# Reading a Charged Groove: Binder Substitutions on a Bacterial Thioredoxin

The most distinctive residue at this site is an arginine on a helix of the target, long, positively charged, and ringed by binder side chains. The target is a bacterial thioredoxin, a member of a family of small proteins best known for reducing disulfide bonds. The binder is a 78-residue minibinder.

Target sequence: MKLSYEVWAVVLVGFLVGCASVHKSRFIITTNERGEKVVIGRIKSEELLRHFPEYRRNYLNYYPDSSAVRFLQSWSPPVEILLFIGTWCSDCRREVPKLFKTLDMAKNSQIKLDIVAIDRGKRDAENLMGKYGIRYVPTFVILYRQREVGRIVEHAKVSIEQDLVTILKQIQ

Starting binder sequence: REILIRIFRIVQRRQQQLQIDLETMQYLYEQSREEEENEEDEEDIEEMREQIRQLMIKYIQASFLLIILMIILIYLEQ

Predicted starting complex, target first:
């Protein structure tokens, strides 16, 4: 009886770890040469909010424009937002949570978010910064059918959510 | 009457935003508790607890206000 439970526990843990490994983002959290906590790699928004209290506080304090959210809720063709960030960057700490809140309120699986976190050297293992010509963070690249249809660099013109809506309307 | 309907919709949107925030924070809190390893983690976990408490209070307040506004709108229909 006791050995059966321990065998079951090991099997359950192995099964759960396997499933988690298939779905987990690949990132590391480290301290750079300036003593700053940085993320390098592909990270999900939830993990960024969990590890960085300022991102979490800015997320909770942001209320996206209602009409922009309604537009995004009803958006149909699949799009991807490729987001380049540096967690060391104050513009990222301010602007990135706004997108997270907007997408969480839209709850639209047609709008996918991929986050690439880099260090101050602005290098990534996949050379995506070179492919998309990324010079500044944050940069929000909007992709439709794997082609760039627009981007937001560092700051929105109106707001993150309204600028995103403007870019998406150009596809229609 | 139209003003009250507009207020109702504003409060309803606020309640929905608070629900999103609660769902997010409860998920983050649960994940962080499972991985707590040091005193700095415990301070951050306590901040999350307080954030969740404040969100719950605001959510309940918004929900109660919606009930009151609904009652008033029903009386105005008569």
């Amino acid at each position: 009886m006791k050995l059966s439970y321990e065998v079951w526990a090991v099997v359950l843990v192995g099964f759960l770890v396997g499933c988690a490994s298939v779905h987990k983002s690949r990132f590391i959290i480290t301290t750079n040469e300036r003593g700053e906590k940085v993320v390098i790699g592909r990270i999900k928004s939830e993990e960024l909010l969990r590890h960085f209290p300022e991102y979490r506080r800015n997320y909770l304090n942001y209320y996206p424009d209602s009409s922009a959210v309604r537009f995004l809720q009803s958006w149909s063709p699949p799009v991807e937002i490729l987001l380049f960030i540096g967690t060391w960057c104050s513009d990222c700490r301010r602007e990135v949570p706004k997108l997270f809140k907007t997408l969480d309120m839209a709850k639209n699986s047609q709008i996918k978010l991929d986050i690439v976190a880099i260090d101050r050297g602005k290098r990534d293992a996949e050379n995506l910064m070179g492919k998309y010509g990324i010079r500044y963070v944050p940069t929000f690249v909007i992709l439709y059918r794997q082609r760039e249809v627009g981007r937001i660099v560092e700051h929105a013109k109106v707001s993150i959510e309204q600028d995103l809506v403007t870019i998406l309307k150009q596809i229609q | 009457r139209e003003i009250l309907i507009r207020i109702f919709r504003i409060v309803q949107r606020r309640q929905q935003q608070l629900q999103i925030d609660l769902e997010t924070m409860q998920y983050l809190y649960e994940q962080s508790r499972e991985e707590e390893e040091n005193e700095e983690d415990e301070e951050d976990i306590e901040e999350m607890r307080e954030q969740i408490r404040q969100l719950m209070i605001k959510y309940i307040q918004a929900s109660f206000l919606l009930i009151i506004l609904m009652i008033i709108l029903i009386y105005l229909e008569q």

That arginine is the target's R56. In the starting design, the binder's D44 and E47 formed salt bridges with it, Q51 hydrogen-bonded to it, and M25 and M48 packed against it. Further along the binder's first helix, R14 and Q17 met the target's Y63, while D21 and E23 faced its lysines K101 and K107. Every structure and outcome below was computed by a predictive model; none has been tested at the bench.

## D21S and Y27R

Both substitutions sat on the binder's first helix. D21 packed on the target's L60 and formed a salt bridge with K101; Y27 packed on E46. This variant was predicted to bind more tightly than the starting design, and it became the best design so far. S21 kept a hydrogen bond to K101, while R27 formed a salt bridge with E46. The new pairing of opposite charges may have helped, but the two changes were not separated.

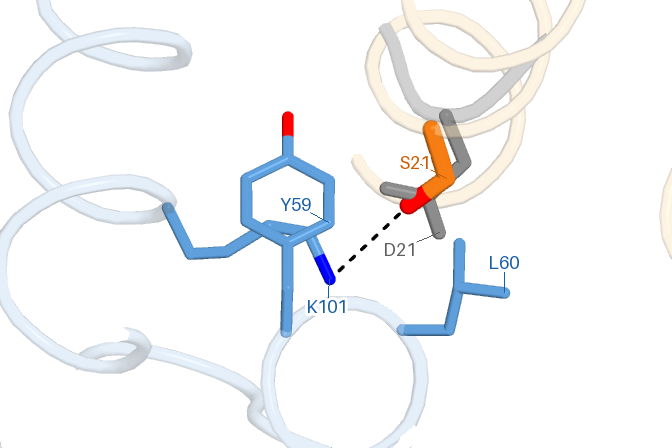
D21S on the binder, with the old side chain gray, the new one orange, and the target's Y59, L60 and K101 blue. Dashes in these pictures mark polar contacts in a single prediction; the description keeps to bonds found in a majority of the models.

## R27I and E47H

The next variant replaced R27, which paired with the target's E46, and E47 on the second helix, which formed salt bridges with both R56 and R57. It was predicted to impair binding severely, so the best design so far stood. I27 made no lasting contact with the target, and H47 only grazed R56. The binder's I20 also lost its packing on K107. The likely cost was the loss of charge pairing at both positions.

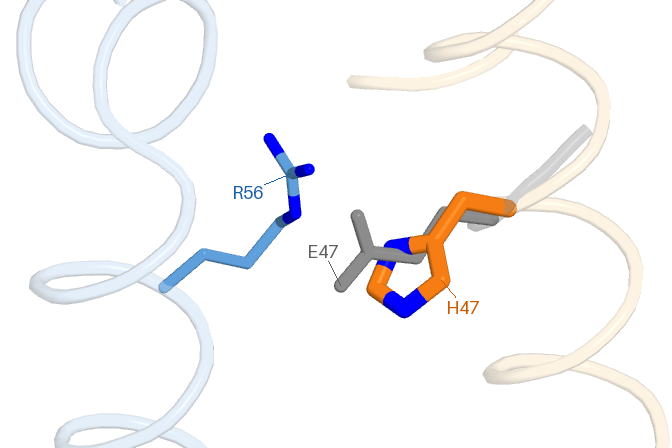
E47H beside the target's R56, with the old binder laid onto the new pose.

## S21R and E23N

S21 hydrogen-bonded to the target's K101, and E23 formed a salt bridge with K107. Replacing them with arginine and asparagine was expected to reduce affinity greatly, and neither change was kept. The model did not settle on a reliable placement for this variant, so its individual contacts cannot be read. One plausible reason is charge: the pair added a positive residue and removed a negative one opposite two lysines.

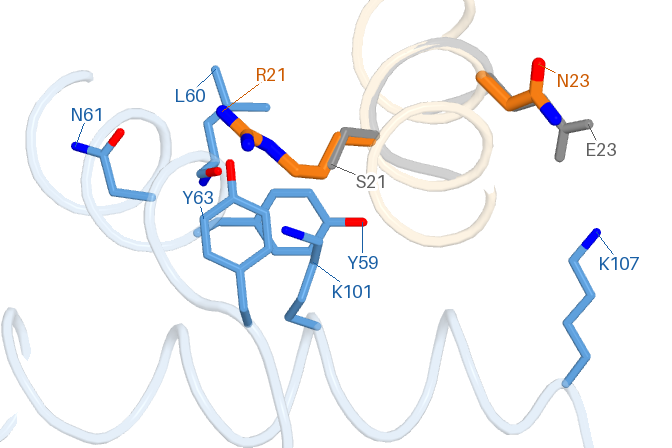
S21R and E23N laid onto the earlier design's pose, near the target's Y59, L60, N61, Y63, K101 and K107.

## S32L and E47D

Here S32, which packed on the target's R50, became leucine, and E47, paired with R56 and R57, became aspartate. The variant was predicted to bind far more weakly and was set aside. L32 made only slight contact with R50, and D47 lost both salt bridges, leaving faint contacts with P53, R56 and R57. Aspartate has the same charge as glutamate but is shorter, which may explain the lost reach. Elsewhere, Q31 gained a hydrogen bond to R50, but E23 lost its salt bridge with K107, I20 its packing there, and M48 its packing on R50.

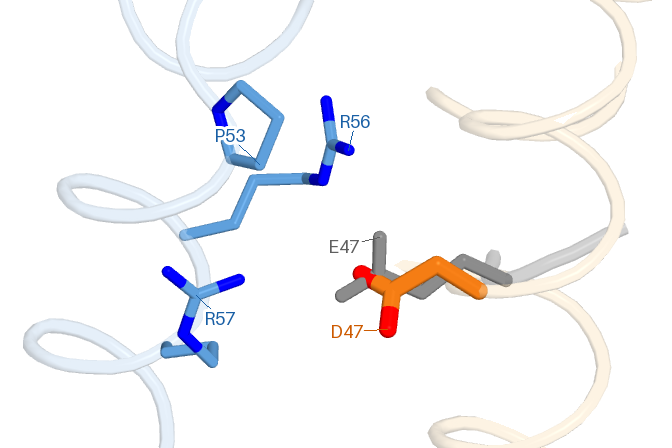
E47D near the target's P53, R56 and R57.

## R14Y and M48D

R14 packed on the target's Y63, and M48 packed on R50 and R56. With tyrosine and aspartate in their places, binding was predicted to diminish sharply; the best design so far was unchanged. Y14 still packed on Y63, and D48 formed a salt bridge with R56. However, the neighboring E47 lost its salt bridges with both R56 and R57, and S32 lost its packing on R50. The new acid may have competed with E47 for the same arginine, gaining one charge pair at the expense of two.

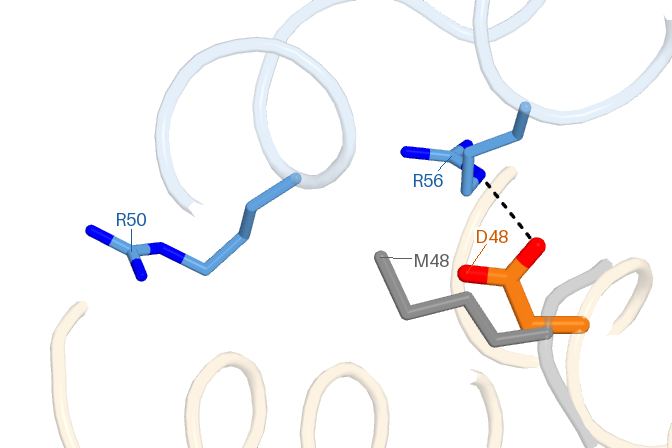
M48D beside the target's R50 and R56.

## R13N and D44E

R13 had hydrogen-bonded to the target's S66 in the starting design, and D44 formed a salt bridge with R56. Changing them to asparagine and glutamate was predicted to leave affinity about the same, so neither was carried forward. N13 made only marginal contact with S66, while E44 preserved the salt bridge. S32 exchanged its packing on R50 for a hydrogen bond. Keeping the negative charge at position 44 probably kept that contact intact.

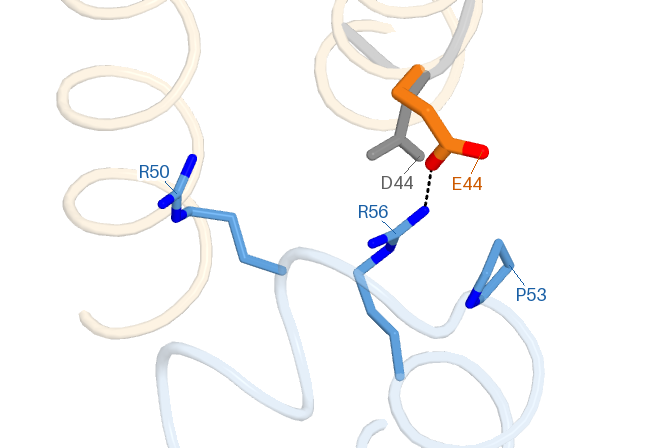
D44E near the target's R50, P53 and R56, with the old binder laid onto the new pose.

## R14K and M48Y

This variant returned to R14, against the target's Y63, and M48, against R50 and R56, now with lysine and tyrosine. It was expected to reduce affinity by a wide margin, and the best design so far held. Yet K14 packed on Y63 and hydrogen-bonded to it, while Y48 packed on both arginines and hydrogen-bonded to R56 and to the backbone of R50. I20 lost packing on K107, and S32 lost packing on R50. Those losses look small beside the gains, so the contacts do not explain the result.

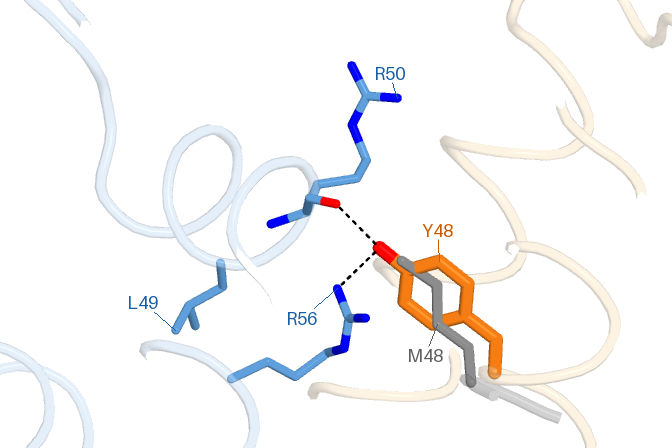
M48Y near the target's L49, R50 and R56.

## R27K and E47Q

R27 formed a salt bridge with the target's E46, and E47 with R56 and R57. Substituting lysine and glutamine was predicted to weaken binding, though less drastically than the earlier pair at these positions, R27I with E47H. Neither was adopted. K27 made little contact with E46 despite its positive charge. Q47 hydrogen-bonded to R56 but no longer engaged R57, and I20 lost its packing on K107. Glutamine is about as long as glutamate but uncharged, so weaker pairing with the arginines is a reasonable inference.

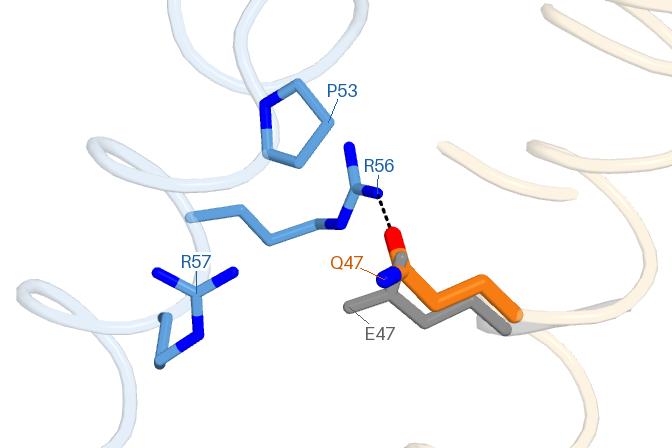
E47Q near the target's P53, R56 and R57.

## R27I and D44P

Isoleucine again replaced R27, the partner of the target's E46, this time alongside proline at D44, the partner of R56. The variant was predicted to bind much more weakly and was not kept. I27 found no stable target contact, P44 scarcely met R56, and the binder shifted on the surface. Both substitutions removed a charged side chain, and proline is also poorly suited to the interior of a helix; either could have contributed.

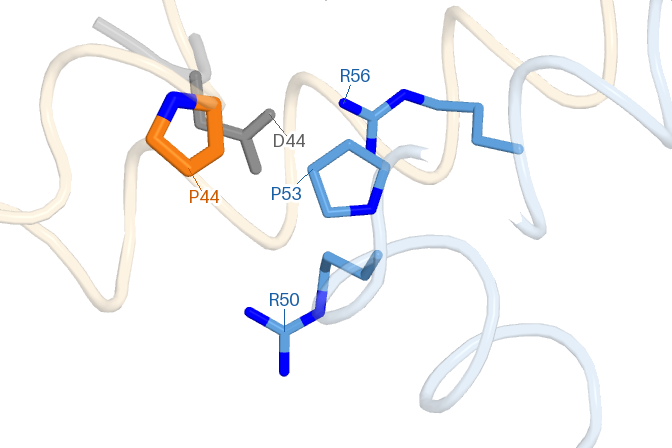
D44P near the target's R50, P53 and R56.

## I20T and Q31E

I20 packed on the target's D104, M105 and K107, and Q31 packed on R50. Replacing them with threonine and glutamate was predicted to make essentially no difference to binding, so the best design so far stayed in place. T20 kept D104 and M105 but lost K107; E31 still packed on R50 and added a salt bridge with it. The small loss and the added charge pair may have offset each other.

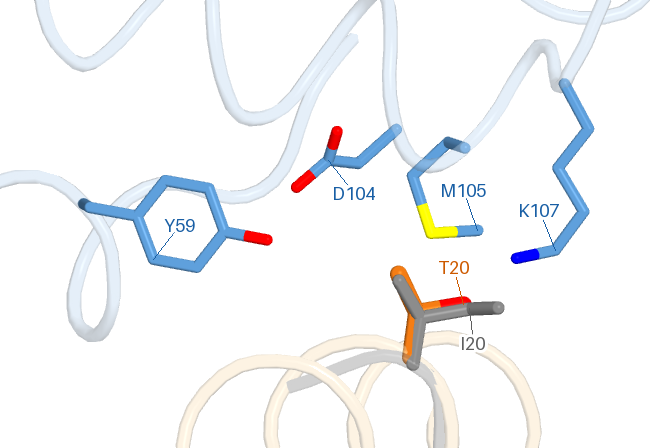
I20T near the target's Y59, D104, M105 and K107, with the old binder laid onto the new pose.

## M25F and M48F

Two methionines became phenylalanines: M25, which packed on the target's R56 and L60, and M48, which packed on R50 and R56. Binding was predicted to be strongly impaired, and both methionines were retained. F25 kept its contacts and added Y59, F48 kept both of its own, and L55 newly packed on L60. Nothing in these contacts accounts for the drop. The rigidity of aromatic rings, compared with flexible methionine, is one possibility.

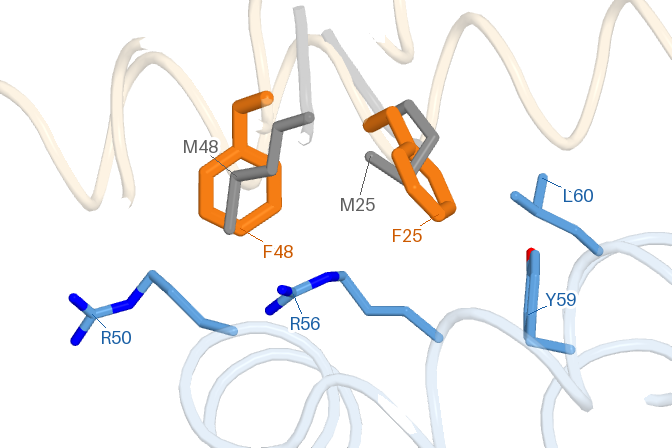
M25F and M48F near the target's R50, R56, Y59 and L60.

## M25W and E47M

M25 packed on the target's R56 and L60, and E47 formed salt bridges with R56 and R57. Their replacement by tryptophan and methionine was expected to reduce affinity heavily, leaving the best design so far untouched. No trustworthy placement emerged, so new contacts cannot be assigned. Tryptophan's bulk and the missing negative charge at position 47 are both plausible causes, and this variant cannot separate them.

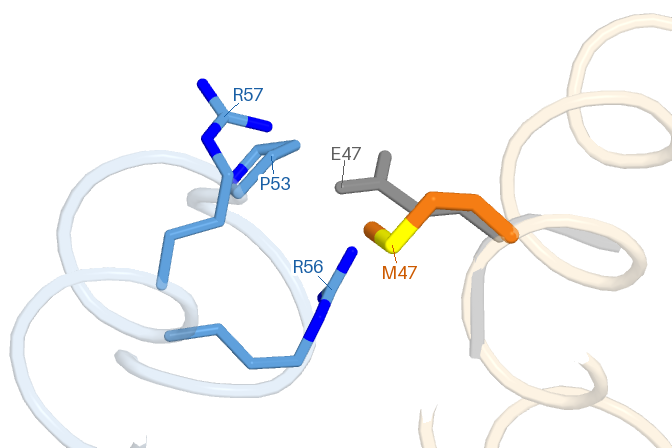
E47M laid onto the earlier design's pose, near the target's P53, R56 and R57.

## E23K and Q31F

E23 formed a salt bridge with the target's K107, while Q31 packed on R50. Lysine and phenylalanine at these positions were predicted to bring a large loss of binding, and the variant was dropped. K23 had no durable contact with the target, and I20 lost its packing on K107. F31 still packed on R50. Placing a positive lysine near another lysine probably caused repulsion, although the effect of F31 was not isolated.

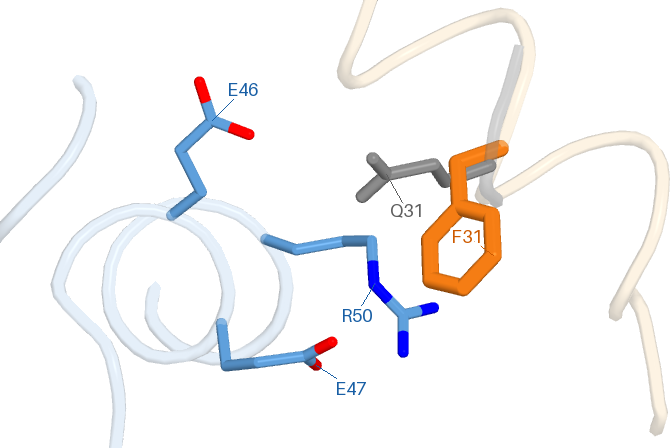
Q31F near the target's E46, E47 and R50.

## E35Q and M48E

E35 formed a salt bridge with the target's R50, and M48 packed on R50 and R56. The glutamine and glutamate variant was predicted to bind far less tightly, and it was not carried forward. Q35 hardly reached R50. E48 packed on R50 and hydrogen-bonded to the backbone of H51, but the binder moved, and E47 lost its salt bridge with R56. I20 and S32 also lost packing on K107 and R50. New contacts from Q31 to E46 and from I52 to R56 did not compensate, perhaps because established charge pairs had been lost.

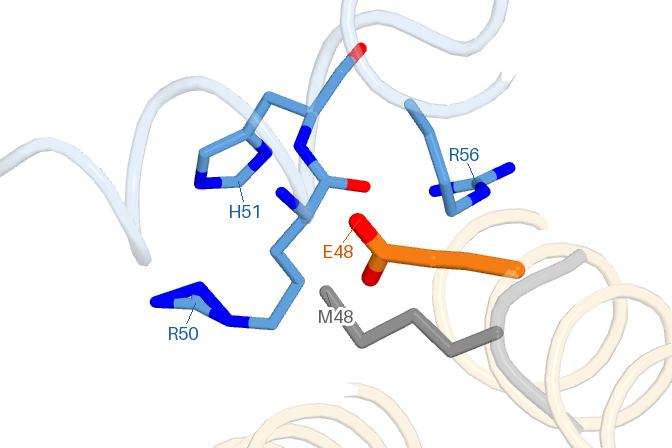
M48E near the target's R50, H51 and R56, with the old binder laid onto the new pose.

## Q17M and Q31A

Q17 packed on the target's Y63 and M105, and Q31 on R50. With methionine and alanine there, predicted affinity was nearly unchanged, and the best design so far remained. M17 packed on the same two residues, and even the small A31 still touched R50. The preserved contacts fit the flat outcome.

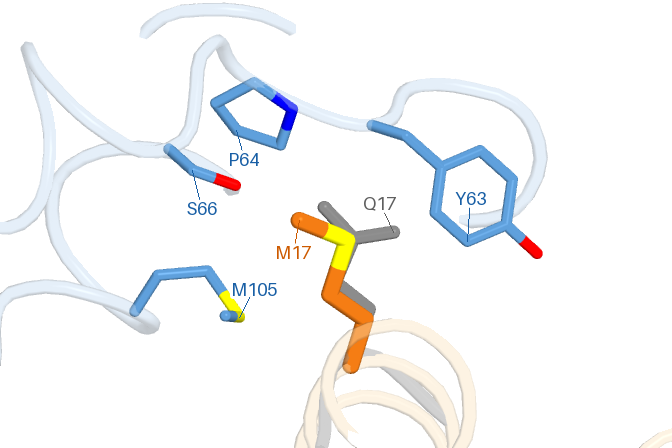
Q17M near the target's Y63, P64, S66 and M105.

## Q17N and D44N

Asparagine replaced both Q17, packed on the target's Y63 and M105, and D44, paired with R56. This variant was predicted to improve binding and became the new best design so far. N17 hydrogen-bonded to K101 and to the backbone of Y62, while packing on Y63, K101 and M105. N44 hydrogen-bonded to R56 and to the backbone of R50, and E40 gained a salt bridge with K37. Asparagine's compact, polar amide may suit both spots, but the changes were made together.

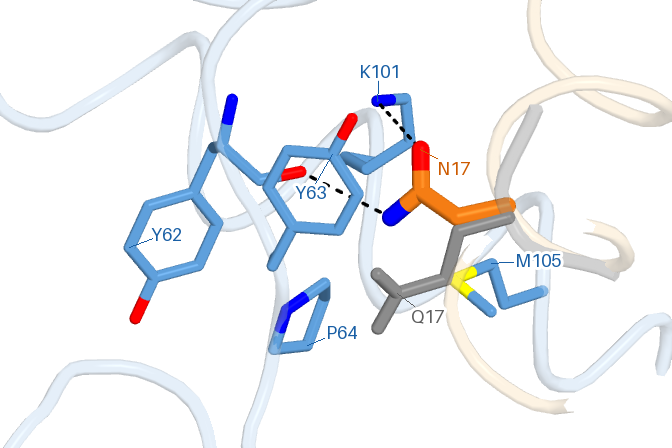
Q17N near the target's Y62, Y63, P64, K101 and M105.

## Q16E and I20T

Q16 had no steady contact with the target, and I20 packed on D104 and M105. Glutamate and threonine were predicted to neither strengthen nor weaken binding appreciably, so neither was adopted. E16 just brushed M105, and T20 kept both of I20's contacts. T24 gained a hydrogen bond to D104, while Q51 lost its packing on R56. The modest exchange of contacts is consistent with a neutral result.

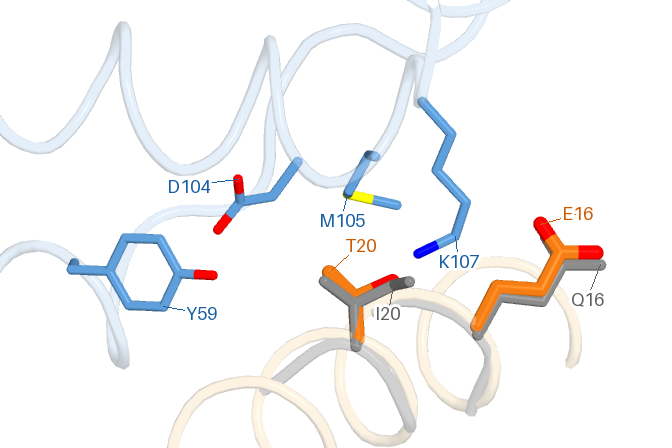
I20T and Q16E near the target's Y59, D104, M105 and K107.

## The final design

The overall best was the variant carrying Q17N, D21S, Y27R and D44N, predicted to bind more tightly than the starting design.

Final binder sequence: REILIRIFRIVQRRQQNLQISLETMQRLYEQSREEEENEEDEENIEEMREQIRQLMIKYIQASFLLIILMIILIYLEQ

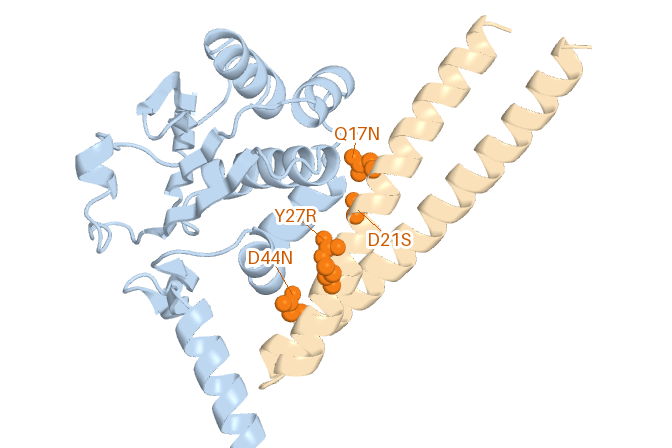
The whole final complex, with the target pale blue, the binder pale orange, and the side chains that differ from the start shown as orange spheres.

## What this target wants from a binder

The predictions favor matching charge along the target's basic surface. Binder position 47 is the clearest case: glutamate reached both R56 and R57, and histidine, aspartate, glutamine and methionine all accompanied weaker predicted binding. E23 opposite K107 and E35 opposite R50 also appear worth keeping. At position 27, arginine suited the target's acidic E46, whereas lysine and isoleucine came with losses. These variants all changed two residues, so the evidence for any single position remains incomplete.

The predictions also favor methionine at positions 25 and 48. Aromatic replacements at both, and acidic ones at 48, appeared only in much weaker variants, even when contacts survived. R14 against Y63 and S32 against R50 are likewise safer left alone.

Small polar side chains found a place too. Serine at 21 and asparagine at 17 both hydrogen-bonded to K101, while arginine at 21 belonged to a failed pairing. Position 44 accepted glutamate and asparagine, but proline came with a large loss.

Positions 13, 16 and 20 look more permissive, as does 31 for alanine or glutamate, though not clearly for phenylalanine. Above all, avoid placing positive charge against the target's lysines, and do not judge a substitution by its contact list alone: several variants kept or gained contacts and were still predicted to bind far more weakly.